Mutations in a nanobody designed against a Solirubrobacter tail assembly chaperone

Target, the tail assembly chaperone or possibly one domain of it: MSYDLHGFRVPPGVTVEEYYEDEAREEELIADDRPPTAVERAEMERLAAAVLAHDPTLERFDGKDHIELTSKDAIQVSLFKQEAGITVPYWYEGDKAHDVLIEMYELAELITRESGLSFYDPQSGEEVSGPSATDAYASGVQATQAIAAKYAADPPPAPPKKRGWLSKLTRRD

Starting nanobody, numbered sequentially along the chain: QVQLQESGGGLVQPGGSLRLSCAASGTDVEKRSMGWYRQAPGKERELVASILTSGNAIYAESVEGRFTISRDNVKNTLYLQMNSLKPEDTAMYYCRDYREGSWGQGTQVTVSS

The two are predicted to dock like this:
Amino acid sequence: MSYDLHGFRVPPGVTVEEYYEDEAREEELIADDRPPTAVERAEMERLAAAVLAHDPTLERFDGKDHIELTSKDAIQVSLFKQEAGITVPYWYEGDKAHDVLIEMYELAELITRESGLSFYDPQSGEEVSGPSATDAYASGVQATQAIAAKYAADPPPAPPKKRGWLSKLTRRD
Amino acid sequence: QVQLQESGGGLVQPGGSLRLSCAASGTDVEKRSMGWYRQAPGKERELVASILTSGNAIYAESVEGRFTISRDNVKNTLYLQMNSLKPEDTAMYYCRDYREGSWGQGTQVTVSS
Repeated sequence: MSYDLHGFRVPPGVTVEEYYEDEAREEELIADDRPPTAVERAEMERLAAAVLAHDPTLERFDGKDHIELTSKDAIQVSLFKQEAGITVPYWYEGDKAHDVLIEMYELAELITRESGLSFYDPQSGEEVSGPSATDAYASGVQATQAIAAKYAADPPPAPPKKRGWLSKLTRRD
Repeated sequence: QVQLQESGGGLVQPGGSLRLSCAASGTDVEKRSMGWYRQAPGKERELVASILTSGNAIYAESVEGRFTISRDNVKNTLYLQMNSLKPEDTAMYYCRDYREGSWGQGTQVTVSS
């Protein structure tokens, strides 16, 4: 389980929340196996360079259709042909949790500025942050610990679904 | 070496205002994500407000609409304007540089009649 930010290319007249919740779009995405075009690949490379200029300590990994940039704190930026994702596992508490959430928002704003993608935070239900992001993260940490204990008593509230190309990464196992 | 020094705390009546300052050296406040935290006796330290490098601000629900985080890049100083203060705002207030992980020494705010 992870805290996820979803970066989408949202059409004019549509909010990023509406785009995130669009079931017909999600069905089309699941069927879409098209690799990036040369133009899309060049844009992914440009974005990767911008993110690395922001934090040169990120480790890069090239998947088949995406680029991953991962911090030592396990914040992972995933760049796709028309989308991006930023994720962190539910490992941190207290001040460190604030640090990692702030850095995720810095990365989202950088990518928005460089690409025009719009980021949505489904855990808080908005692009606005504050203590609700911290509360959502802490709840996810507790839910992850309950799953590790096996036979968890009552299941926690379902986490927000991963959408778009980010959801394809979590299925490759 | 990053050094952060808070000031501007004090005793104020409910409904009053204060402006906290965090003077920074060894870092450039324009280029950093920074924030204000507070800790009341016997409680955990909590986020009050953060400012991203873009200038966008994030606020705790308890202070939204009453507090404003800002910075002055010429003076290399982070600010917290606190209006409509309440007794529950009583705490030691700290500034933080998120990349360095640095804290200031704190400044006490006491809201009481």

All structures and binding effects described here were computed, and none was measured.

Round 1. Two binder mutations, N to V at position 56 (CDR2) and R to I at position 96 (CDR3), were strongly disfavored by the calculation. N56 had hydrogen-bonded to target E109, and R96 had formed a salt bridge with target D99. Neither hydrocarbon replacement could offer a carboxylate such a partner. The variant could not be placed reliably, and the starting design remained the baseline.

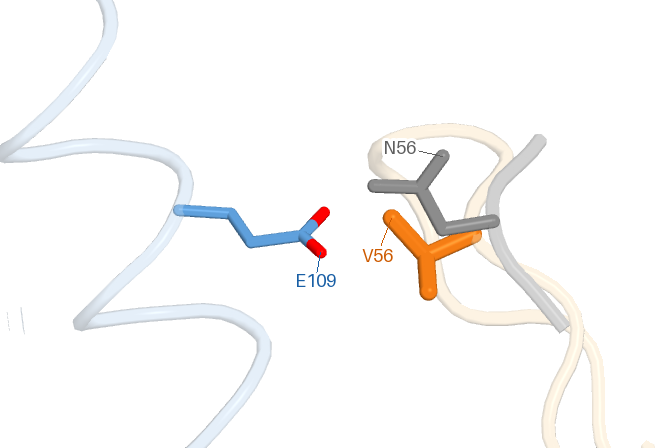
N to V at position 56 near target E109, overlaid on the earlier pose, with the old side chain gray, the new one orange and target residues blue. Dashes in these pictures mark polar contacts in a single prediction; the text goes by what most predictions agree on, which may be fewer bonds.

Round 2. The calculation strongly disfavored T to V at position 53 combined with N to E at position 56, both in CDR2. Binder T53 had hydrogen-bonded to target E106 through both backbone and side chain. Valine kept its shape but lacked the hydroxyl, while glutamate replaced a hydrogen-bond donor to target E109 with a second acid. Either could explain why no dependable binding mode emerged.

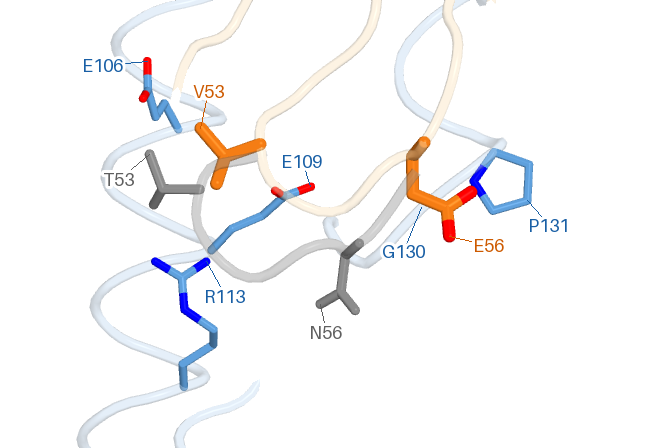
T to V at position 53 and N to E at position 56, with target E106, E109, R113, G130 and P131.

Round 3. T to K at position 53 with I to N at position 58, another CDR2 pair, was disfavored. Binder T53 had engaged target E106, and I58 had rested against target G130. The nanobody now bound differently: K53 formed a salt bridge with target E26 and lay against Y20, hydrogen-bonding to its backbone, while N58 only grazed E27. These contacts apparently did not compensate for the original ones.

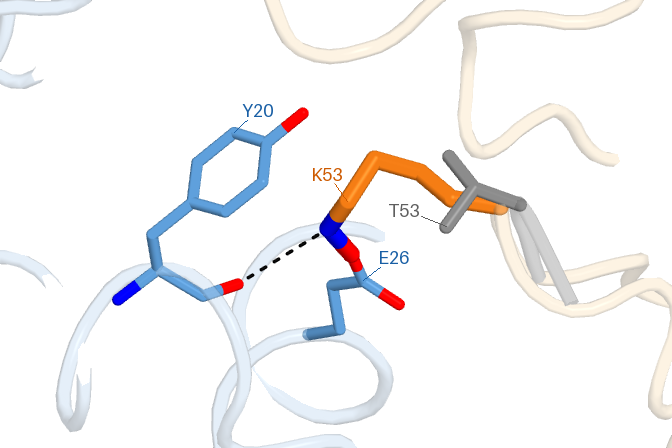
T to K at position 53 with target Y20 and E26, the old binder superimposed on the new pose.

Round 4. Changing Y to Q at position 59 (CDR2) and Y to W at position 98 (CDR3) was heavily disfavored and left the docking uncertain. Binder Y59 had only brushed target P131, whereas Y98 had lain against target D99 and I102. The larger indole may have fitted poorly there, but the two mutations were not separated.

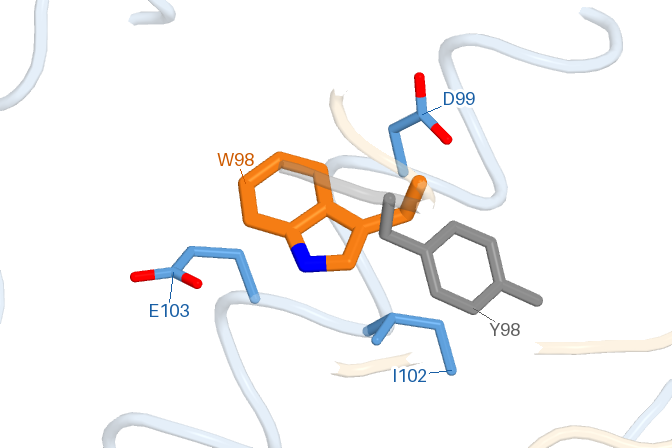
Y to W at position 98, overlaid on the earlier pose, with target D99, I102 and E103.

Round 5. The CDR2 mutations S to D at position 50 and N to Q at position 56 were together disfavored. Binder S50 had sat at the edge of target I102, so aspartate would have brought a charge near a hydrophobic side chain on an already acidic helix. Glutamine lengthened the amide that had bonded to target E109. No trustworthy pose was available to check either effect.

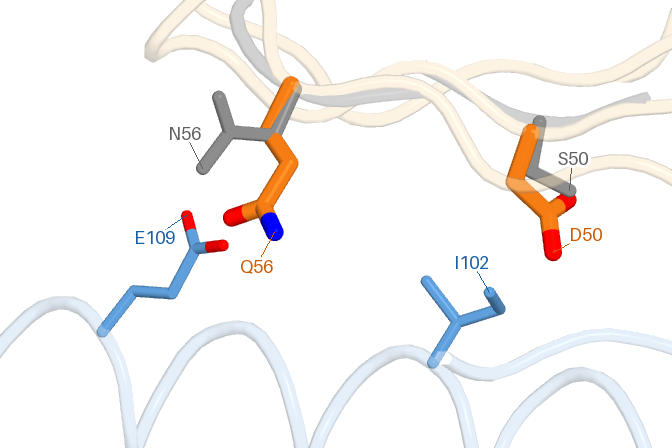
N to Q at position 56 and S to D at position 50, overlaid on the earlier pose, with target I102 and E109.

Round 6. R to K at position 99, in CDR3, was favored by the calculation and entered the baseline. The binder kept its positive charge here, and both side chains made only glancing contact with target H54. The contacts did not explain the gain.

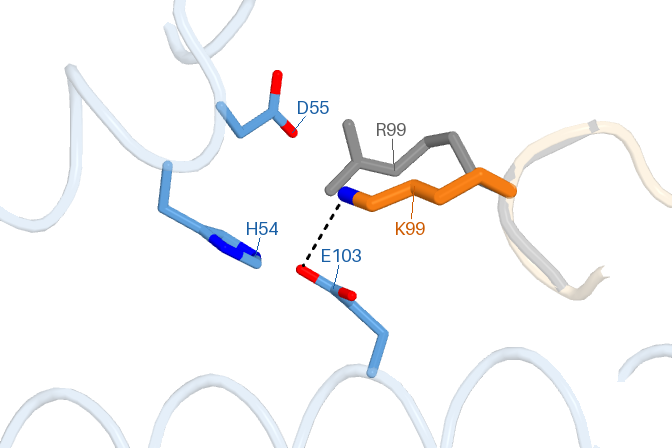
R to K at position 99 with target H54, D55 and E103, the old binder superimposed on the new pose.

Round 7. The calculation disfavored G to K at position 55, in CDR2. Binder G55 had skimmed target G140, whereas the lysine found no lasting partner and the nanobody moved. Glycine permits backbone angles that other residues adopt poorly, so the mutation may have disturbed the loop between binder S54 and N56.

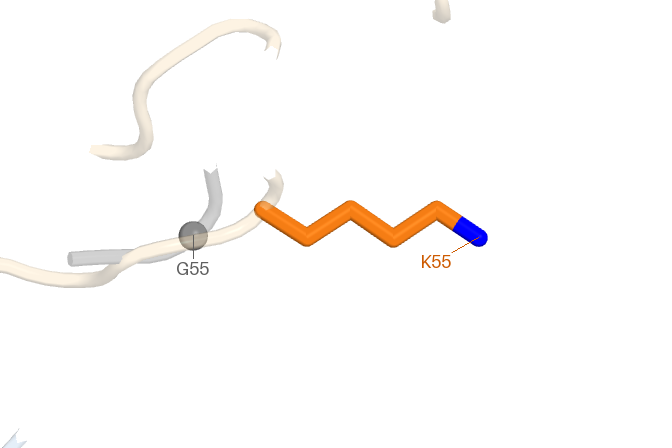
G to K at position 55, with no target residue near enough to be drawn.

Round 8. Made alone, N to Q at position 56 was disfavored. The glutamine still touched target E109, but the hydrogen bond was gone and the binder was displaced. One extra methylene apparently put the amide out of register, suggesting that length mattered as well as polarity.

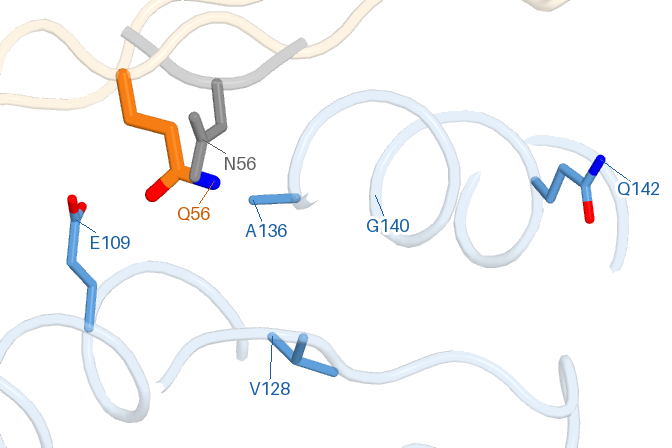
N to Q at position 56 with target E109, V128, A136, G140 and Q142.

Round 9. E to S at position 30 (CDR1) together with G to K at position 101 (CDR3) was favored, and both mutations joined K99 in the baseline. Neither old residue had a persistent target contact, nor did S30. The binder settled into an adjusted position, with its K101 near target K96 and its E61 near target D135, both nominally repulsive pairings. A more positive net charge may have suited the acidic target, but the local contacts did not account for the result, and neither mutation could be credited alone.

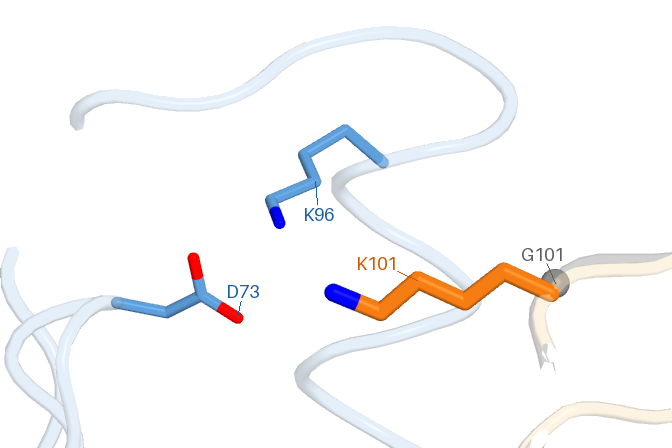
G to K at position 101 with target D73 and K96, the old binder superimposed on the new pose.

Round 10. N to I at position 56 was disfavored by the calculation. Isoleucine lay against target E109 but could not hydrogen-bond to it. As the nanobody slid, binder L52 and S54 also lost E109, and binder I58 traded target Y105 for Y137, which binder L47 reached too. Binder E64 also approached the similarly charged target D135. As with glutamine, losing one hydrogen bond accompanied a wider movement, suggesting that N56 helped to position CDR2.

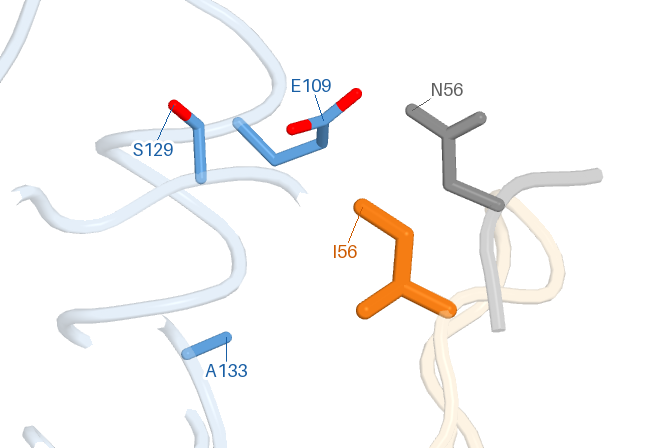
N to I at position 56 with target E109, S129 and A133.

Round 11. The calculation favored S to P at position 33, in CDR1, and the proline was carried forward. Binder S33 had hydrogen-bonded to target E106 in the starting design, but by this baseline merely rested against it. Proline kept that contact and added one with target I102. Its compact nonpolar ring probably suited this hydrophobic spot and may also have stiffened the loop.

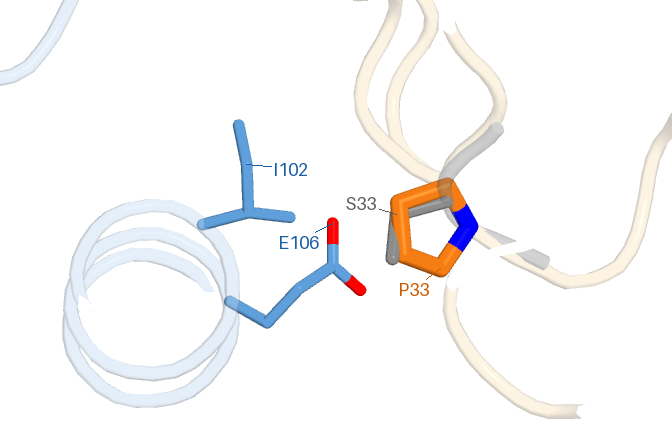
S to P at position 33 with target I102 and E106.

Round 12. R to P at position 96 was strongly disfavored. The salt bridge to target D99 disappeared, and proline made no consistent target contact. In the altered pose, binder K101 paired with D99 instead, but framework Y37 lost its hydrogen bond and packing with target H98, and binder L52 left target Y105. A positive charge supplied from elsewhere thus seemed unable to replace R96, although proline may also have distorted the base of CDR3.

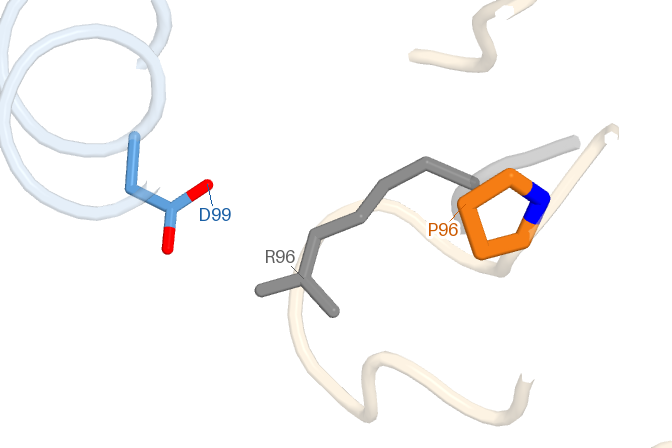
R to P at position 96 with target D99.

Round 13. Mutating I to T at position 58 was disfavored. Binder I58 had leaned on the ring of target Y105, whereas the smaller, more polar threonine met target V141 as the nanobody repositioned. Binder K101 gained a salt bridge with target D73, which apparently did not offset the lost hydrophobic packing.

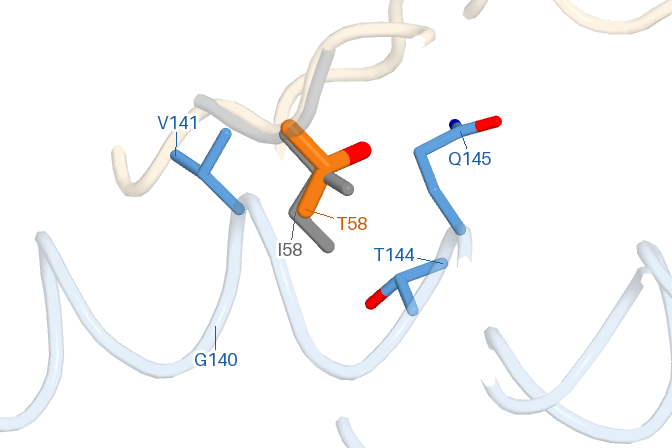
I to T at position 58 with target G140, V141, T144 and Q145, the old binder superimposed on the new pose.

Round 14. P to K at position 33 combined with Y to P at position 98 was sharply disfavored, and no reliable complex was obtained. Both original binder residues had covered target I102, with P33 also touching target E106 and Y98 target D99. A long charged chain and a much smaller ring probably left I102 poorly covered from both sides.

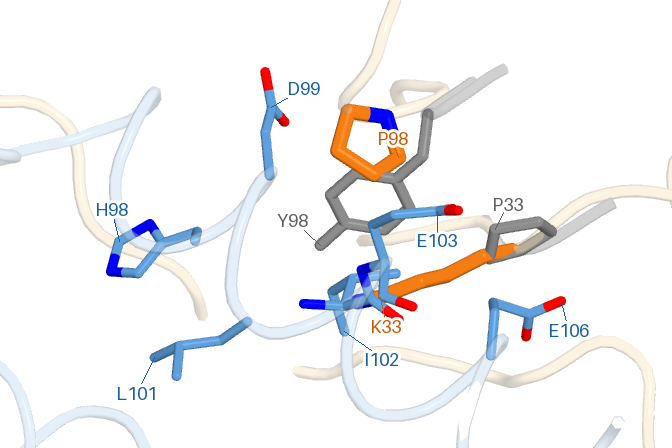
P to K at position 33 and Y to P at position 98, overlaid on the earlier pose, with target H98, D99, L101, I102, E103 and E106.

Round 15. On its own, Y to P at position 98 was disfavored, though less severely, implying that K33 had added to the previous penalty. Proline scarcely reached target D99 and lost I102. Binder L52 also lost I102, and binder Y37 no longer hydrogen-bonded to target H98. A new salt bridge from binder K99 to target E103 did not appear to make up for the missing aromatic surface.

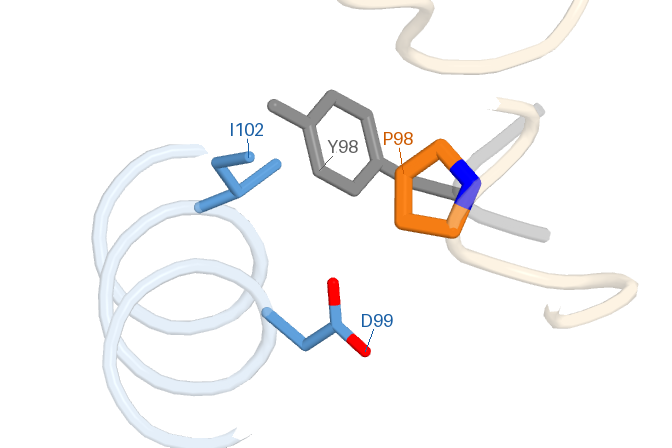
Y to P at position 98 with target D99 and I102.

Round 16. The calculation strongly disfavored I to N at position 58. The contact with target Y105 was lost, asparagine found no stable partner, and the nanobody adopted another binding mode. Together with the threonine result, this suggested a need for hydrophobic bulk at this position.

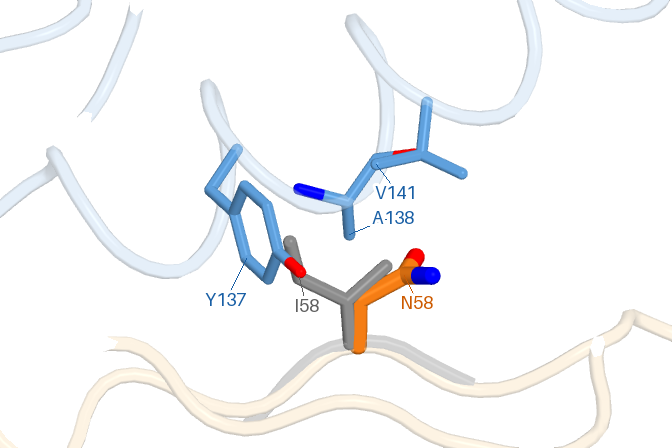
I to N at position 58 with target Y137, A138 and V141, the old binder superimposed on the new pose.

The best design was the baseline reached in round 11, carrying S30, P33, K99 and K101. The calculation strongly favored it over the starting nanobody, and its interface was predicted with confidence.

Final sequence: QVQLQESGGGLVQPGGSLRLSCAASGTDVSKRPMGWYRQAPGKERELVASILTSGNAIYAESVEGRFTISRDNVKNTLYLQMNSLKPEDTAMYYCRDYKEKSWGQGTQVTVSS

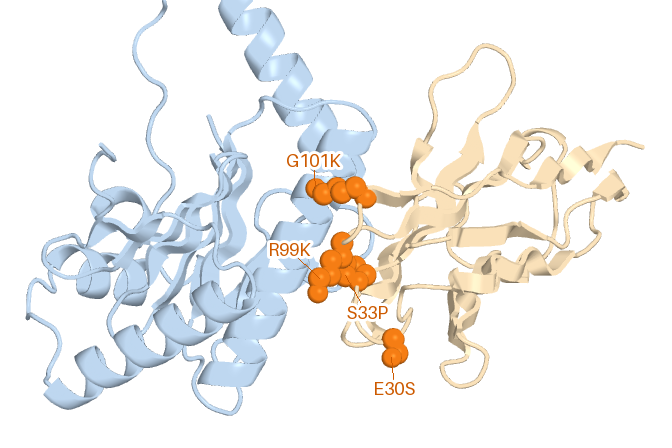
The final complex, with the target pale blue, the binder pale orange and side chains differing from the start as orange spheres.

The predictions favored a binder that followed the target's helical face from D95 to E109 and gave its acids well-placed partners. Binder R45 and R96 formed salt bridges with target D95 and D99, T53 hydrogen-bonded to E106, and S54 and N56 hydrogen-bonded to E109. Between those acids, the modelled interface relied on hydrophobic and aromatic side chains: binder P33, L52 and Y98 on target I102, L52 and I58 on Y105, and Y37 and L47 on H98. Binder W103 also lay against target D95. Of these binder residues, R45, Y37, L47, L52, S54 and W103 were never mutated, and T53 only in pairs, so their roles were inferred mainly from the structures.

The calculation disfavored lengthening N56 or making it nonpolar, placing small polar residues at binder position 58, replacing G55 with lysine, and replacing R96 or Y98 with proline. New salt bridges did not rescue variants that lost central contacts. What the predictions favored was keeping this network intact, adding compact nonpolar contact at target I102, and making modest changes at the rim.